# A nanobody against a RelE/StbE family toxin

The surface that this nanobody covers is built mainly from the β-strands of its target, an addiction module toxin of the RelE/StbE family from the Patescibacteria group. Aromatic and aliphatic side chains lie exposed there, alongside charged ones from the strands and nearby helices and loops.

Target sequence: MQNKYFVYIPKKPRKSVIKIPQPWQKRILDVLTALETNPFLGEKMHADMADRRKIVIWPYRIIYRIKEKEGIIEVLEIDHRQNMPYK

Starting nanobody: QVQLQESGGGLVQAGGSLRLSCAASGISISNSFLAWYRQTPGKQRERIAIIRSEDLIKYVDSVKGRFTISRDDAKNTMYLQMNSLIPEDTAVYYCNLIRLKRSGSEPFWGRGTQVTVSS

The two are predicted to dock like this:
């Protein structure tokens, strides 16, 4: 009996992934599919984002959250890594 | 007051069809996840289908191709079309509504409807 997570990609990150050129778009979509059976694939984030996980497909990253009781993965962000401000 | 009410269960012979309905009141099903679960005696409740939108539907392998989940947000109702039924489909079927929030989630459950498939 398979316990698969439902990977939910809300409107904002969905629009982001559509704009991403190949081959990165396909790599990102393949990783999202892998989350169905491998929800803990991403690295736990730190500090006030500790409920989230990230996967880096350079130069992009995926940020997501696991709703374990519900069997749902909520994709929060798919974006280019360089969007962090310089300090 | 939120209520989910299943209907359409009953006794059917193997190879037959049933259509289950889950009508919601006190809450809109818009922007929610909707799922069907089933439970046989002595086993844990199993999610067999989940829908967010027409393009975001998943089934367990045992029902794929035979069952179809759908939603009609205007009627505030979810459906499960069950075709080619087999005795192993005998169970209590529950509808489930999940509204994700920024923190946590808010689940709602129906009381269940019995489906019995005779050989």

All structures and binding effects here are computed, not measured, and may be mistaken. Numbering is sequential along each chain and follows no antibody scheme. Each trial makes replacements in the current lead, the best nanobody so far, within its three binding loops, CDR1, CDR2 and CDR3.

## The aromatic patch and its charged neighbours

Trial 1 changes Lys58 to Arg in CDR2 and Leu100 to Phe in CDR3. Binding is predicted to be looser than for the starting design. Lys58 lies against target Phe6 and forms a salt bridge with target Glu36, while Leu100 rests on the target's Lys67, Ile72 and Glu74. Both new side chains are bulkier, but the variant cannot be placed reliably on the target, so crowding is only a guess.

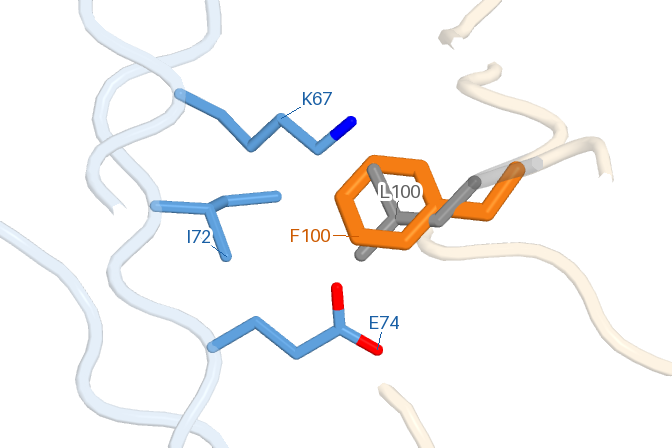
Leu100 to Phe beside target Lys67, Ile72 and Glu74, with the old side chain gray, the new one orange and the target's residues blue. Only one of the repeated predictions is pictured each time, with dashes for its possible hydrogen bonds; a bond that most other predictions lack is treated as absent in the text.

Trial 2 changes Phe33 to Met in CDR1. Our model suggests that this hinders recognition of the target. Phe33 sits against a hydrophobic patch formed by the target's Phe6, Tyr8 and Ile72. Methionine is also hydrophobic, yet it yields no dependable complex, perhaps because a flexible chain cannot reproduce the broad, rigid face of a ring.

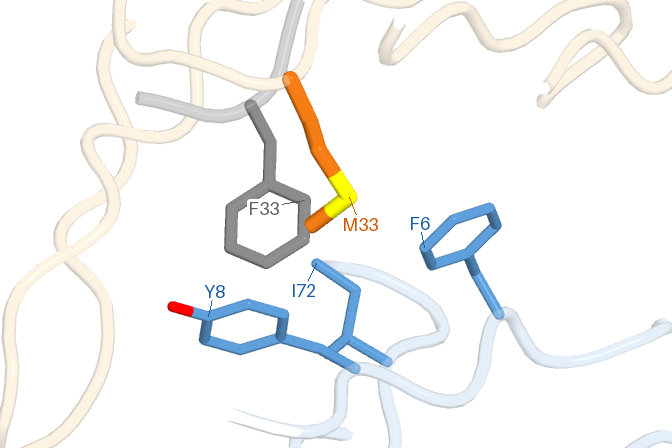
Phe33 to Met beside target Phe6, Tyr8 and Ile72.

Trial 3 combines Phe33 to Tyr with Arg52 to Val in CDR2. The variant is modelled as a compromised binder. Arg52 lies along target Phe6 and Tyr8 and hydrogen bonds to the latter. Valine's short side chain cannot make that bond, and tyrosine brings a hydroxyl to a largely nonpolar site. Either could matter, since the new arrangement is uncertain.

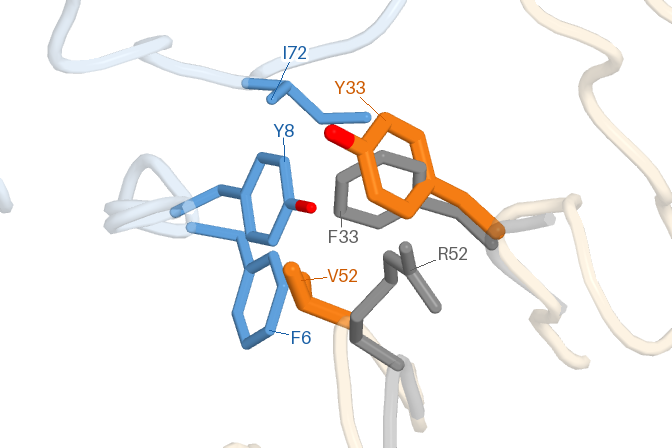
Phe33 to Tyr and Arg52 to Val, overlaid on the earlier design's pose, with target Phe6, Tyr8 and Ile72.

Trial 4 changes Phe33 to Val alone. Predicted binding is looser than the current lead's, and no convincing placement emerges. A small, branched side chain probably cannot span the target's Phe6, Tyr8 and Ile72 as the ring does.

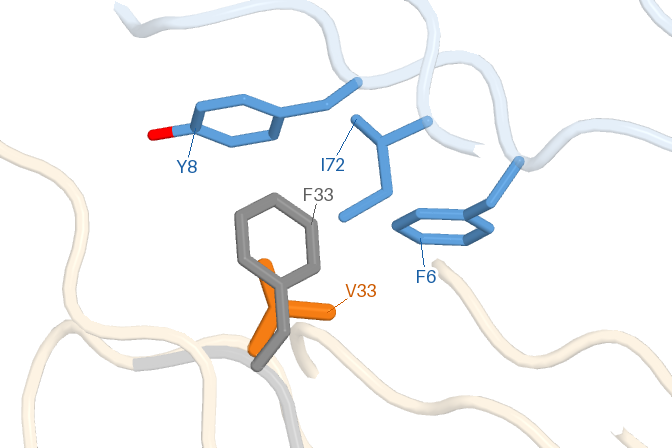
Phe33 to Val beside target Phe6, Tyr8 and Ile72.

Trial 5 pairs Lys58 to Arg with Arg102 to Tyr in CDR3. The pair is expected to hinder recognition. Arg102 only grazes target Arg65, whereas Lys58 engages target Phe6 and Glu36, and the new contacts are unresolved. Arginine at 58 keeps the positive charge but now appears in two losing variants, which casts suspicion on it without isolating it.

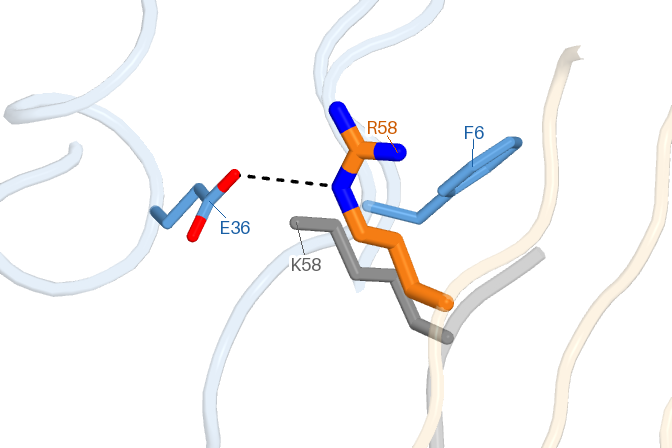
Lys58 to Arg beside target Phe6 and Glu36.

## CDR3 and the surface around target Glu70

Trial 6 changes Ile98 to Arg and Arg102 to Asn, both in CDR3. The computed result is a compromised binder. Ile98 leans on target Glu70, so an arginine there might seem to offer a salt bridge, but no reliable complex supports the idea. Opposite charges need suitable geometry to pair, and the replacement at 102, near target Arg65, may also contribute.

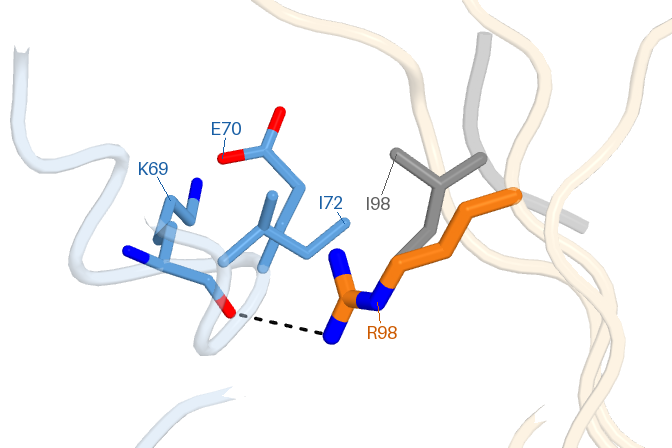
Ile98 to Arg beside target Lys69, Glu70 and Ile72.

Trial 7 changes Pro107 to Asn in CDR3. Binding is predicted to be far tighter, and this variant succeeds the starting design as the current lead. Proline has no lasting contact with the target, while asparagine brushes target Lys69 and Glu70, and the nanobody's Ile98 now also reaches target Ile72. These modest contacts hardly explain so large a gain. Removing proline's backbone constraint may let the loop settle differently, with a small polar side chain suiting the charged surroundings.

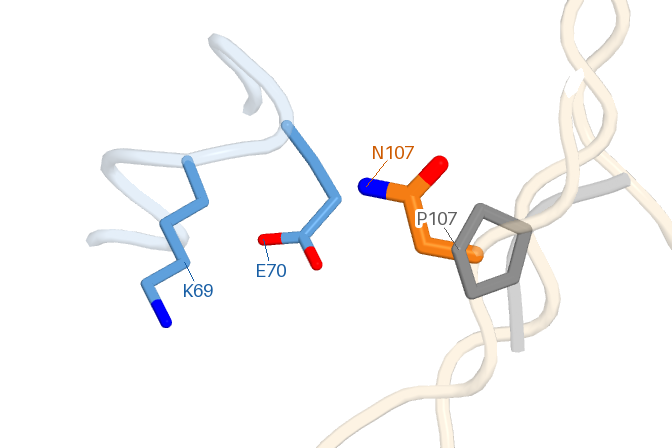
Pro107 to Asn beside target Lys69 and Glu70.

Trial 8 changes Leu100 to Val and Asn107 to Leu. Our model suggests that recognition is severely hindered. Valine shortens a side chain that rests on target Lys67 and Glu74 in the current lead, and leucine removes a polar group near target Lys69 and Glu70. Both are plausible costs, though the variant has no trustworthy bound structure.

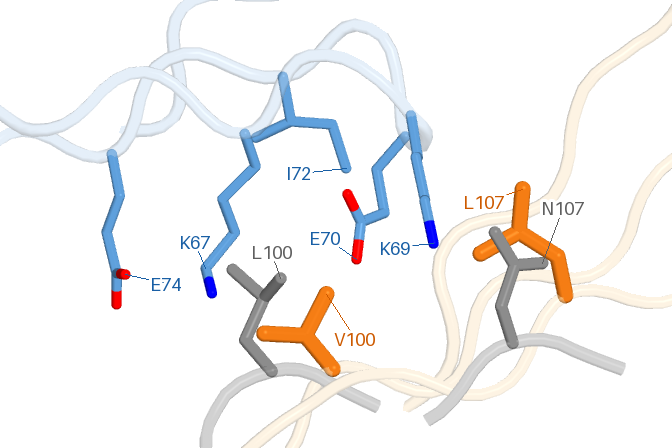
Leu100 to Val and Asn107 to Leu beside target Lys67, Lys69, Glu70, Ile72 and Glu74.

Trial 9 combines Ile50 to Val in CDR2 with Asn107 to Asp. The variant is modelled as a badly compromised binder, its position on the target unsettled. Ile50 bridges target Phe6 and Ile72, so losing a methyl group could leave a gap. Aspartate keeps asparagine's shape but adds a negative charge that target Glu70 might repel.

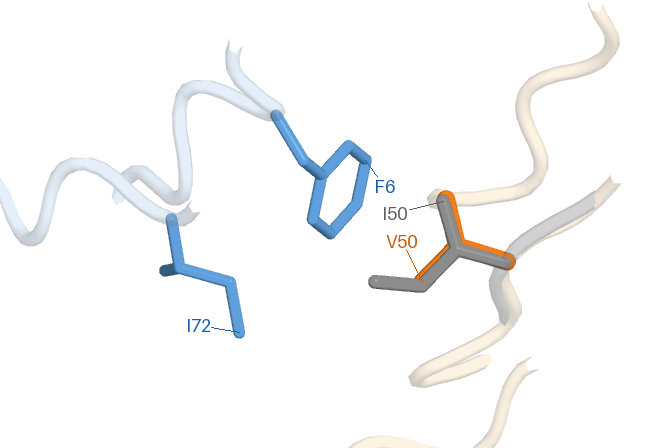
Ile50 to Val, overlaid on the earlier design's pose, with target Phe6 and Ile72.

Trial 10 changes Ser105 to Leu and Asn107 to Gly, both in CDR3. Much looser binding is predicted. Ser105 touches target Glu70 and hydrogen bonds to it, a bond that leucine's side chain cannot supply. Glycine removes the amide at 107 and may make the loop too mobile. No clear complex forms in the calculation, and the two effects cannot be separated.

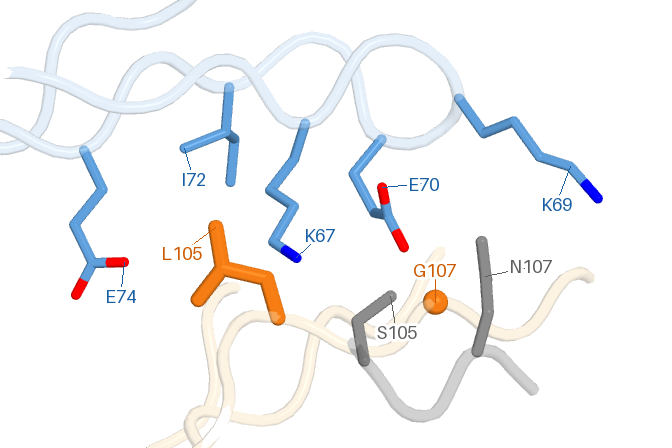
Ser105 to Leu and Asn107 to Gly beside target Lys67, Lys69, Glu70, Ile72 and Glu74.

## CDR1 and the surface around target Tyr8

Trial 11 changes Phe33 to Val and Arg52 to Asp. Our model suggests that the pair hinders recognition. Val33 keeps target Ile72 but loses both target rings, Phe6 and Tyr8. Asp52 still meets those rings, without arginine's hydrogen bond. Elsewhere in the nanobody, Leu56 leaves target Tyr8, Ser53 hydrogen bonds to it, Leu100 moves against it, and the backbone of Lys101 bonds to target Lys67. These new contacts apparently do not repay the losses.

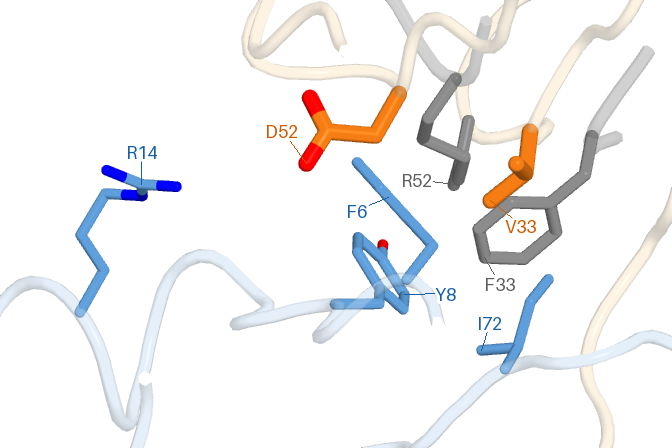
Arg52 to Asp and Phe33 to Val beside target Phe6, Tyr8, Arg14 and Ile72.

Trial 12 pairs Phe33 to Trp with Gly104 to Ser in CDR3. The prediction is a severely compromised binder with no dependable placement. Tryptophan may be too large for the space against target Phe6, Tyr8 and Ile72. Gly104 hydrogen bonds through its backbone to target Lys67, and adding a side chain could disfavor the loop shape that allows this.

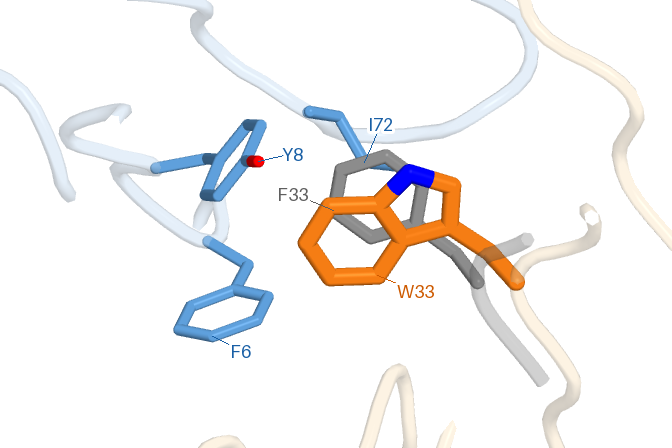
Phe33 to Trp beside target Phe6, Tyr8 and Ile72.

Trial 13 changes Ser28 to Thr in CDR1 and Ser53 to Thr in CDR2. Predicted binding is on par with the current lead, which is retained. Neither position holds a steady contact with the target before or after, so the added methyl groups probably have little to act on.

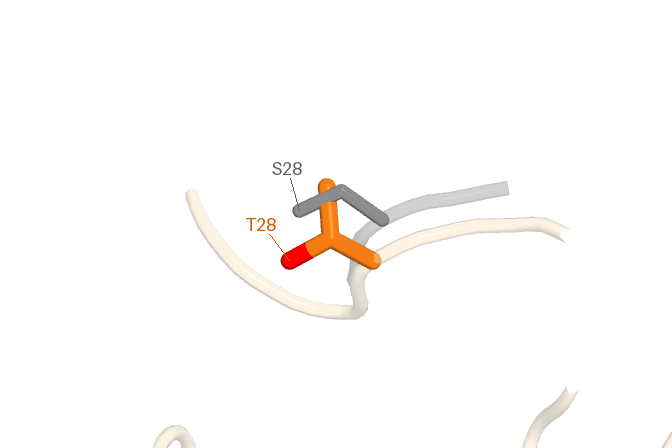
Ser28 to Thr, with no target residue close enough to be drawn.

Trial 14 changes Phe33 to Leu alone. Recognition is expected to suffer greatly. Leucine only skims the target's Phe6, Tyr8 and Ile72, and other packing loosens too: Ile50 loses target Ile72, Arg52 loses target Phe6, and Ile98 loses target Glu70. Leu100 gains contact with target Tyr8 and Asn107 hydrogen bonds to target Glu70, without rescuing the variant. The phenyl ring seems both to cover the patch and to keep its neighbours seated.

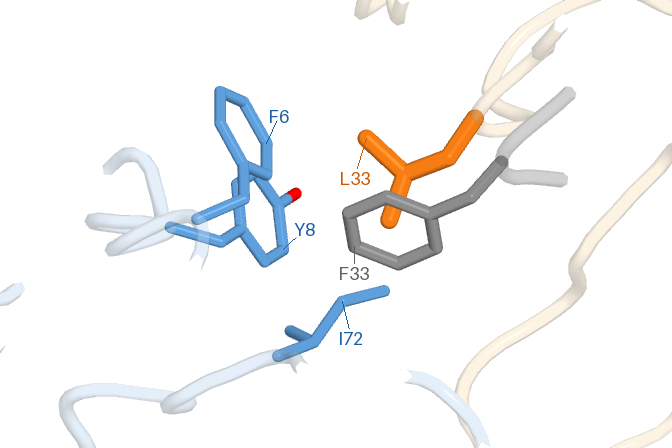
Phe33 to Leu beside target Phe6, Tyr8 and Ile72.

## CDR2 and the target's N-terminal strand

Trial 15 changes Lys58 to Gln and Arg102 to Gly. The variant is modelled as an improved binder and becomes the current lead, keeping Asn107. Gln58 gives up the salt bridge to target Glu36 but stays on target Phe6, adds contact with target Lys4, and hydrogen bonds to the backbone of target Tyr5. A neutral amide may sit more comfortably beside that lysine than another positive charge would.

In CDR3, position 102 already has a backbone hydrogen bond to target Arg65, and as glycine it adds one to target Lys67. The nanobody's Ser103 also bonds to that lysine through its backbone and touches target Asp51, suggesting that glycine lets the loop lie closer. The gain comes despite the nanobody's Lys64 nearing the like charge of target Lys4, and neither replacement can take sole credit.

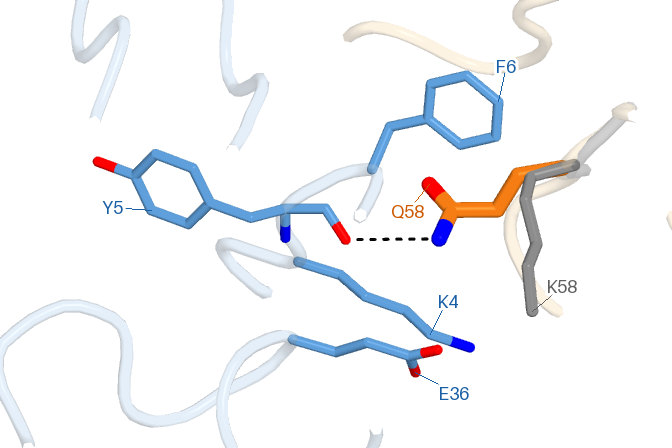
Lys58 to Gln beside target Lys4, Tyr5, Phe6 and Glu36.

Trial 16 changes Leu56 to Met in CDR2 and Ile98 to Ala. Binding is predicted to be tighter, and both replacements join the current lead. Met56 rests on target Tyr8 just as leucine does. Ala98 loses target Ile72 and only brushes target Glu70, but the nanobody's Leu100 regains target Ile72 and its Asp55 forms a salt bridge with target Arg14. The loops may be settling into a better overall fit, though either replacement could be responsible.

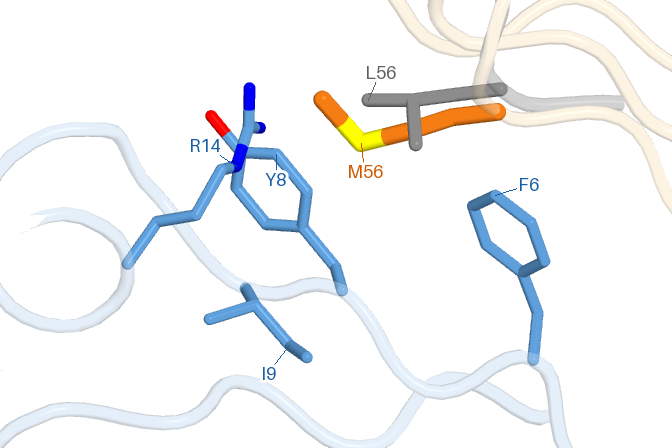
Leu56 to Met beside target Phe6, Tyr8, Ile9 and Arg14.

Trial 17 changes Glu54 to Val in CDR2. Our model suggests that recognition is essentially unaffected, and the replacement is not carried forward. Neither side chain keeps contact with the target. The neighbouring Asp55 loses its salt bridge to target Arg14, which suggests that this pairing contributes little.

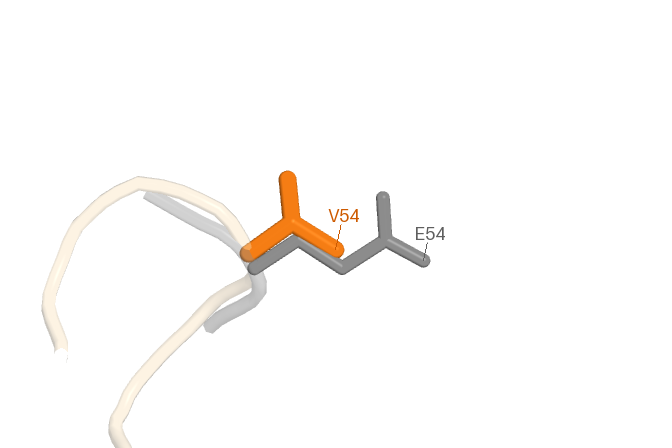
Glu54 to Val, with no target residue close enough to be drawn.

## Where CDR1 and CDR2 meet

Trial 18 combines Phe33 to Trp with Ile57 to Leu in CDR2. The computed result is a badly compromised binder whose contacts cannot be assigned. Ile57 only grazes target Phe6, whereas Phe33 covers target Phe6, Tyr8 and Ile72. The bulky tryptophan is the likelier cause, although it is never tested alone.

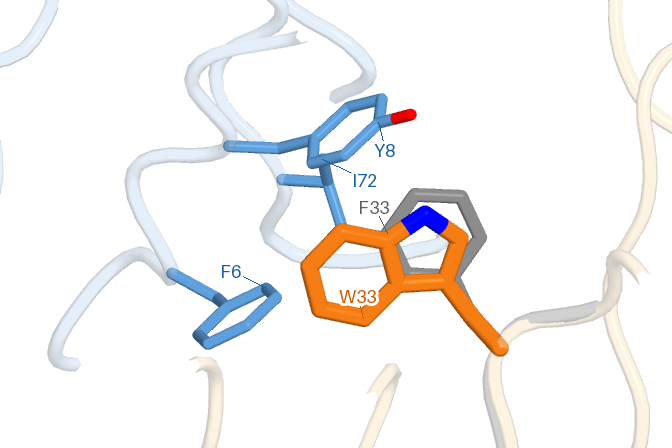
Phe33 to Trp, overlaid on the earlier design's pose, with target Phe6, Tyr8 and Ile72.

Trial 19 changes Phe33 to Ile and Ser53 to Asp. Binding is predicted to be far looser than the current lead's, with no reliable bound arrangement. Ser53 has no steady target contact to lose, though a new charge there could carry its own cost. Isoleucine, like valine and leucine, probably lacks the flat surface needed to cover target Phe6, Tyr8 and Ile72.

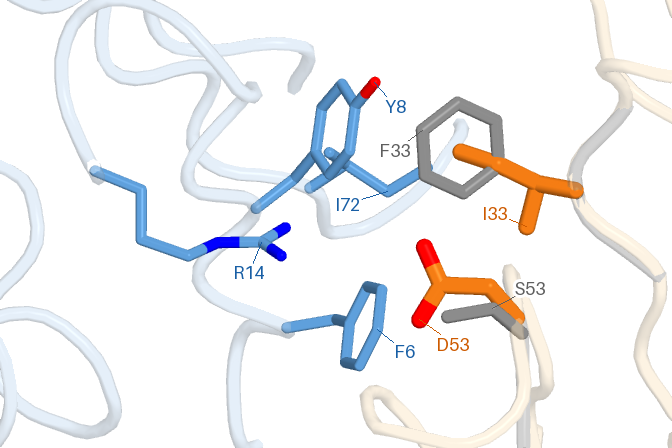
Phe33 to Ile and Ser53 to Asp, overlaid on the earlier design's pose, with target Phe6, Tyr8, Arg14 and Ile72.

## The whole interface

The best design overall comes from trial 16 and carries Leu56 to Met, Lys58 to Gln, Ile98 to Ala, Arg102 to Gly and Pro107 to Asn. Its interface is modelled with confidence, and it is predicted to bind far better than the starting design.

Final nanobody: QVQLQESGGGLVQAGGSLRLSCAASGISISNSFLAWYRQTPGKQRERIAIIRSEDMIQYVDSVKGRFTISRDDAKNTMYLQMNSLIPEDTAVYYCNLARLKGSGSENFWGRGTQVTVSS

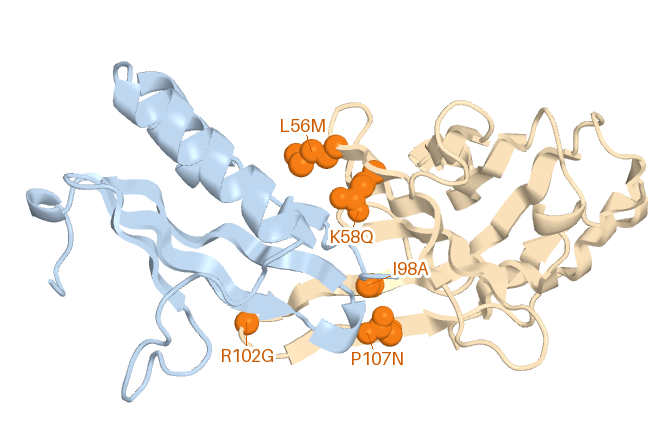
The final complex, with the target pale blue, the nanobody pale orange and the side chains that differ from the start as orange spheres.

The predictions favor a binder that covers the target's Phe6, Tyr8 and Ile72 with phenylalanine at 33. Every alternative tried there loses, whether alone or paired. Around it, the favored design keeps aliphatic Ile50 and Leu100, hydrophobic Met56, and the long, hydrogen-bonding Arg52, although these positions are only tested in pairs.

Toward the edges, the predictions favor neutral polar or small residues. Gln58 bonds to the target's backbone, Ser105 and Asn107 both hydrogen bond to target Glu70, and the backbone of Gly102, Ser103 and Gly104 engages target Lys67. Alanine suffices at 98 alongside Met56. Only asparagine in place of proline at 107 is shown to help on its own.

The predictions argue against resizing the ring at 33 or restoring proline at 107 and, less firmly, against arginine at 58 or 98 and leucine or aspartate beside target Glu70. Replacements at 28, 53 and 54, away from steady contact with the target, offer no predicted gain.